# Designing a minibinder against the acetyltransferase YdaF

The target is the ribosomal N-acetyltransferase YdaF from Jeotgalicoccus.

Target sequence: MPYKIEVREDLTMREIEVHEYKTLHNLVTINKAYLAEFLPWANFETEPQDYIETLEEWKRSNGESSMMTLGIYYEDHLVGLCGFNTINRMNKSADIGYWLAESHTGKGIMTDCVKSLIKYGYHVLGLNRIAIIVDVENTASIKIPERLGFVREVKMKEYFYRNKGFYDGFMYRMTRLEWDALKK

Starting binder: SYYFTSFFGATKKFRREIALEFVEELGIEGIKKRGAAAIDFALVALKNVDDEESERIKSLLSQ

All structures here are computer models, and every effect on binding is predicted from them, not measured.

## The binder's N-terminal loop and the start of helix 1

Binder F14, early in helix 1, rests against target P40, W41 and F44. What does F14M do?

Result: Predicted affinity increases, and this variant becomes the incumbent, the design on which further mutations are made. M14 keeps target W41 and reaches T46, while binder I18 moves from target Y161 to W41. A flexible hydrophobic chain may fit beside W41 more easily than a rigid ring.

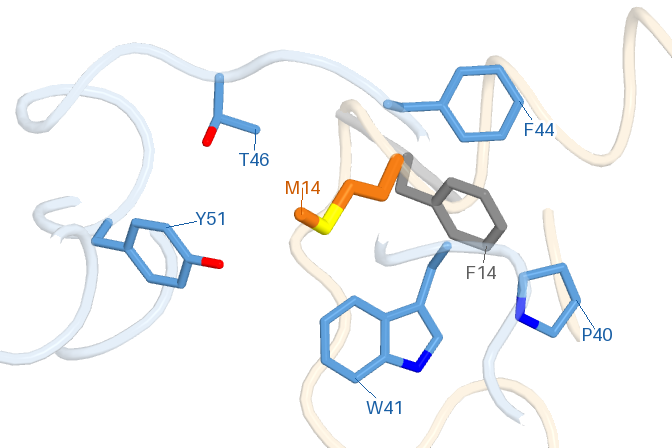
F14M, with the old side chain in gray, the new one in orange, and target P40, W41, F44, T46 and Y51 in blue. These views use one predicted model apiece and draw its polar contacts as dashes; the text goes by what most predictions agree on, which may be fewer bonds.

In the binder's loop, S6 makes a backbone hydrogen bond to target W41, and G9 only grazes target W41, W58 and L81. What happens with S6I and G9M together?

Result: The predicted effect is strongly negative, so the incumbent stays. I6 meets target P40 and F160 but loses the hydrogen bond, and M9 reaches target W58, T69, L81, C82 and W99. The added bulk may strain a loop that needs small residues, though neither mutation can be blamed alone.

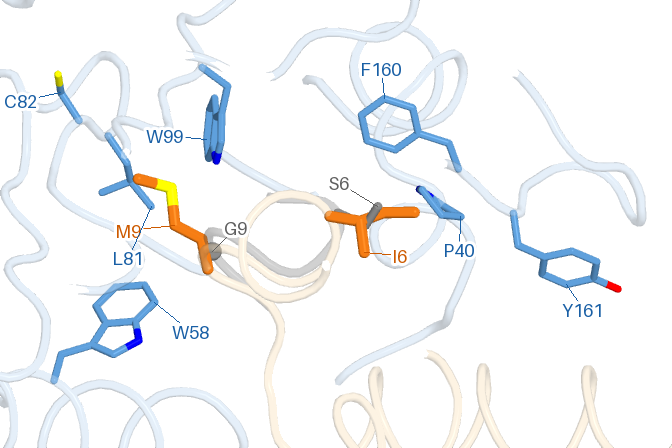
S6I and G9M among target P40, W58, L81, C82, W99 and F160.

Binder Y2 lies against target M156, Y159 and M171, with a backbone hydrogen bond to Y159. Binder K13, in helix 1, forms a salt bridge with target D50. How does a variant with Y2L and K13R fare?

Result: The pair is predicted to be harmless but brings no gain, and is not kept. L2 exchanges target M156 for I133 and holds the backbone bond, while R13 still pairs with target D50. Each replacement seems to preserve the chemistry that matters.

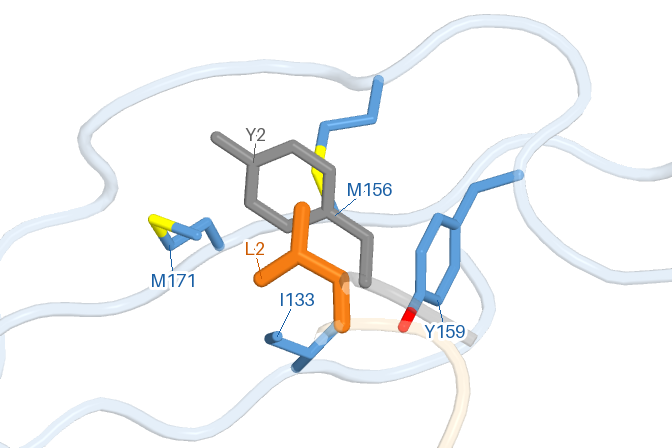
Y2L beside target I133, M156, Y159 and M171.

The binder's loop places F8 against target strand residues T69, L81, C82, G83, N85, G97 and Y98, with a backbone hydrogen bond to target W41. What follows from F8E?

Result: Predicted affinity decreases, and the mutation is dropped. The binder shifts, leaving E8 against target G97 with a backbone bond to W99. A carboxylate is probably costly to bury here, and it gives up most of the ring's packing.

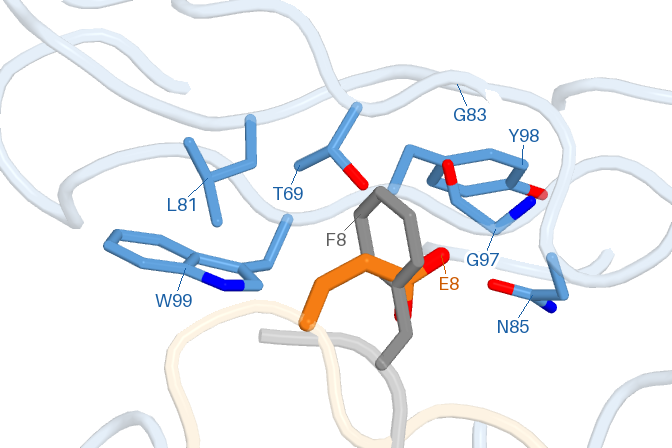
F8E with target T69, L81, G83, N85, G97, Y98 and W99.

## Binder helices 1 and 2

Farther along helix 1, binder F22 touches target Y161 and F166. Does F22L change anything?

Result: The predicted effect is neutral, and the incumbent keeps F22. L22 touches the same target rings, which suggests that this position can supply hydrophobic contact without being aromatic.

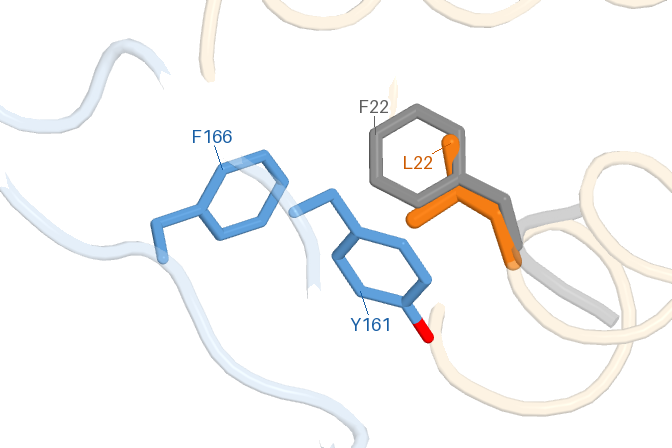
F22L next to target Y161 and F166.

Binder K13 pairs with target D50. In helix 2, binder R34 forms a salt bridge with target E158 and leans on F166. What is the effect of K13W with R34D?

Result: This variant is predicted to be very harmful and is discarded. W13 merely brushes target E53, and D34 has no lasting contact with the target. Removing positive charges that face acidic residues is a plausible cause, but the share of each mutation is unknown.

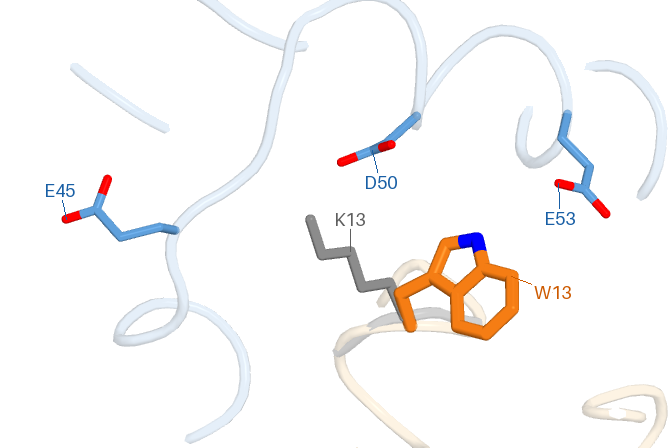
K13W near target E45, D50 and E53.

## The middle of the binder's loop

Binder F8 still sits against the target strands around L81 and G97, its backbone bonded to target W41. How does F8M compare?

Result: F8M is predicted to be helpful and joins F14M in the incumbent. M8 contacts target L81, C82, G83 and G97, and its backbone now bonds to W99. Binder G9 gains a backbone hydrogen bond to target Y51, and binder T11 a hydrogen bond to target T46, although the salt bridge from binder K13 is lost. Methionine may keep the site hydrophobic while letting the loop settle.

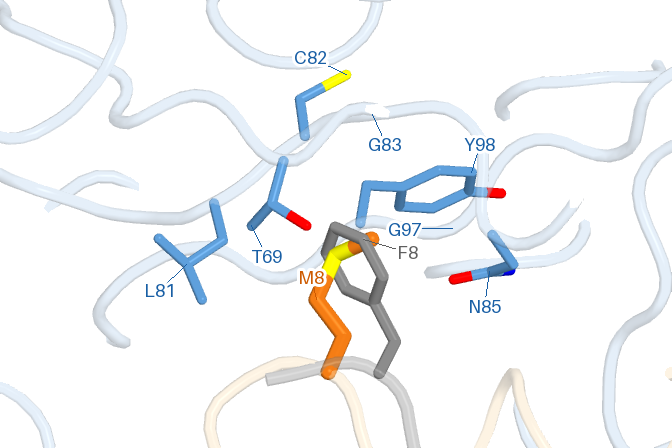
F8M against target T69, L81, C82, G83, N85, G97 and Y98.

With binder M8 now touching target L81, C82, G83 and G97, what does M8V do?

Result: The predicted effect is negative, so M8 stays. In a shifted pose, V8 touches target L81, G97 and W99 but not C82 or G83, and binder T11 loses its hydrogen bond to target T46. Short, branched valine probably fills the site less well. Glutamate, methionine and valine all make the backbone bond to target W99, so that bond alone cannot explain methionine's advantage.

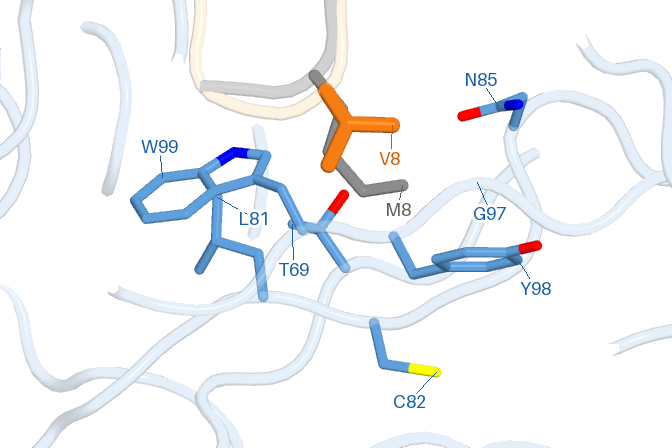
M8V with target L81, C82, G97, Y98 and W99.

Binder S6 has its backbone bond to target W41. Binder T11 hydrogen-bonds to target T46 and nestles against T46, D50 and Y51. What comes of combining S6V and T11Q?

Result: Predicted affinity decreases sharply, and neither mutation is kept. V6 retains the backbone bond and adds target P40 and F160, while Q11 leaves threonine's partners for target T54. Binder G9 loses its bond to target Y51, and binder K12 its salt bridge to target E53. Disruption of this polar network may be responsible, though the two mutations are not separated.

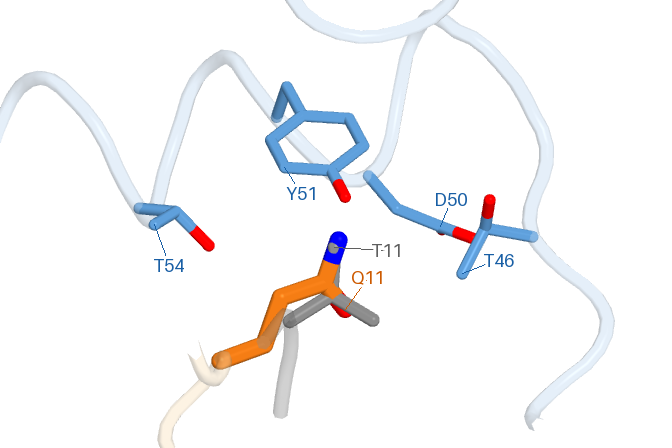
T11Q among target T46, D50, Y51 and T54.

## The face of helix 1 and the binder's N-terminus

In helix 1, binder I18 contacts target P40, W41 and F44, and binder E25 lies against target K164. What happens with I18L and E25N?

Result: The predicted effect is positive, and both enter the incumbent. L18 keeps those partners and adds target Y161, while N25 hydrogen-bonds to the backbone of target K164. The binder repositions, bringing its F4 against target Y159, Y161 and F166. The gain could come from either mutation or from their joint effect on the pose.

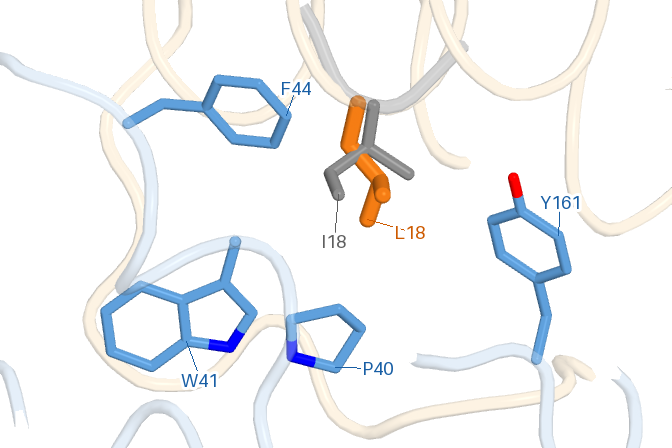
I18L beside target P40, W41, F44 and Y161.

Near the N-terminus, binder Y3 makes a backbone hydrogen bond to target Y159. What does trimming it with Y3A do?

Result: Predicted affinity is about the same, and the incumbent stands. A3 has only a glancing contact with target Y159, so neither the tyrosine ring nor that bond appears essential.

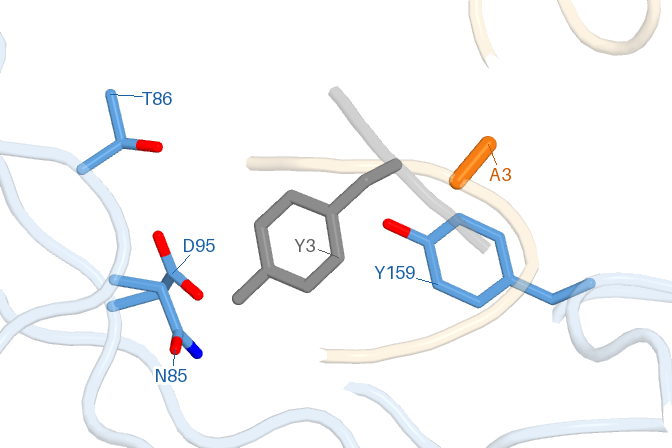
Y3A with target N85, T86, D95 and Y159.

Binder M14 now sits against target W41, F44 and T46. How does M14W fare?

Result: M14W is predicted to be strongly harmful and is rejected. W14 touches target P40, W41 and F44, but the binder moves: its F4 loses target Y161 and F166, and its T5 loses target P40. Since methionine is also favored over phenylalanine here, bulky rings probably hinder the seating of the rest of the interface.

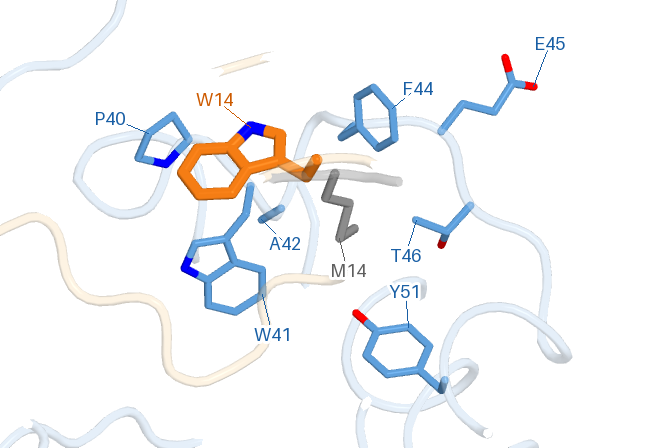
M14W among target P40, W41, F44, T46 and Y51.

Binder F4, in the loop, touches the target's aromatic Y159, F160, Y161 and F166. What is the effect of F4E?

Result: The mutation is predicted to be harmless, with no gain to carry forward. E4 keeps only slight contact with target Y159. The contacts do not explain why losing so much packing costs so little.

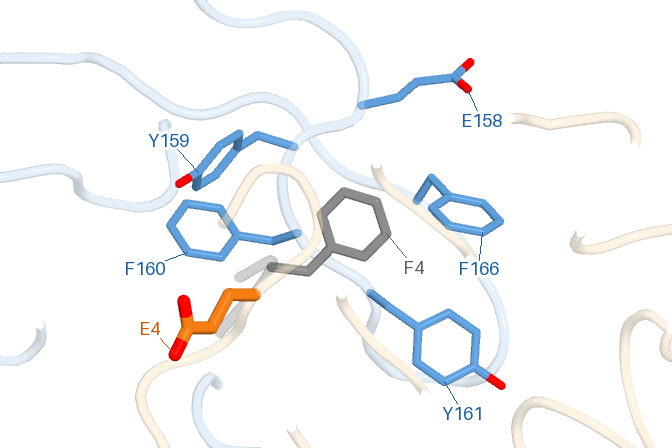
F4E near target E158, Y159, F160, Y161 and F166.

Binder E21, in helix 1, touches target F44 and K164 and hydrogen-bonds to Y161. What does the shorter acid of E21D change?

Result: Predicted affinity holds steady, and E21 remains. D21 keeps the bond to target Y161 and forms a salt bridge with K164, which may offset the lost packing.

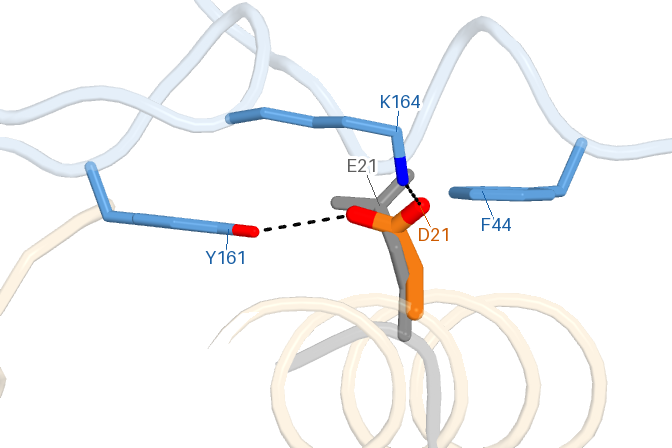
E21D with target F44, Y161 and K164.

One helical turn earlier, binder E17 rests on target F44. How does E17D compare?

Result: The predicted effect is negligible, and the mutation is not adopted. D17 still reaches target F44. Binder K13 gains a hydrogen bond to the backbone of target E45, while binder F4 loses target F166. Either acid seems to serve.

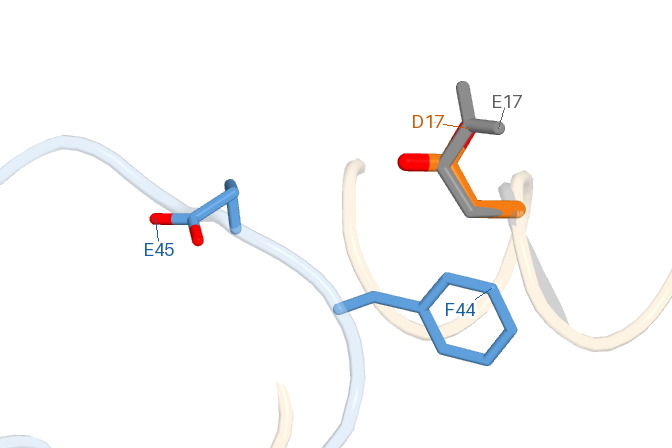
E17D beside target F44 and E45.

## What the target wants from a binder

The best design carries F8M, F14M, I18L and E25N. Its predicted binding is far better than that of the starting binder, and its interface is modelled with confidence.

Final binder: SYYFTSFMGATKKMRRELALEFVENLGIEGIKKRGAAAIDFALVALKNVDDEESERIKSLLSQ

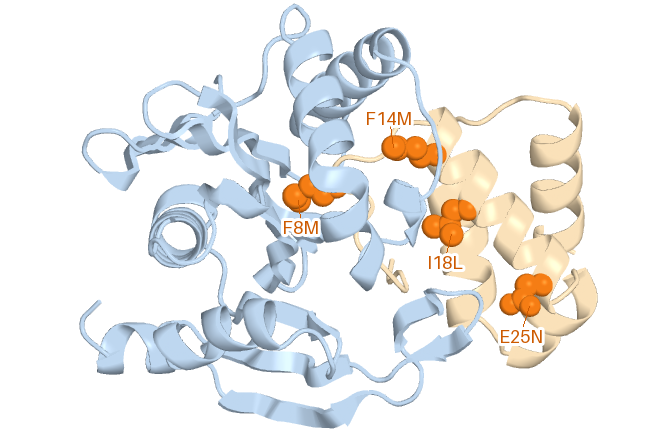
The final complex, with the target in pale blue, the binder in pale orange, and side chains that differ from the start as orange spheres.

The predictions favor flexible hydrophobic side chains at binder positions 8 and 14: methionine against the target strands at L81, C82, G83 and G97, and methionine beside target W41, F44 and T46. They favor binder L18 and N25 as a pair, the leucine spanning target W41 and Y161 and the asparagine bonding to the backbone of target K164.

On the evidence of paired mutations only, they also favor keeping the binder's small loop residues S6, G9 and T11, and its positive K13 and R34. Of those two charges, only R34 retains a salt bridge in the final model, to target E158. Binder positions 2, 3, 4, 17, 21 and 22 tolerate the replacements tried, as does position 13 with arginine.

The predictions argue against an acid or a short branched chain at binder position 8, a large ring at position 14, and added bulk around the loop's small residues, even where that bulk makes new contacts.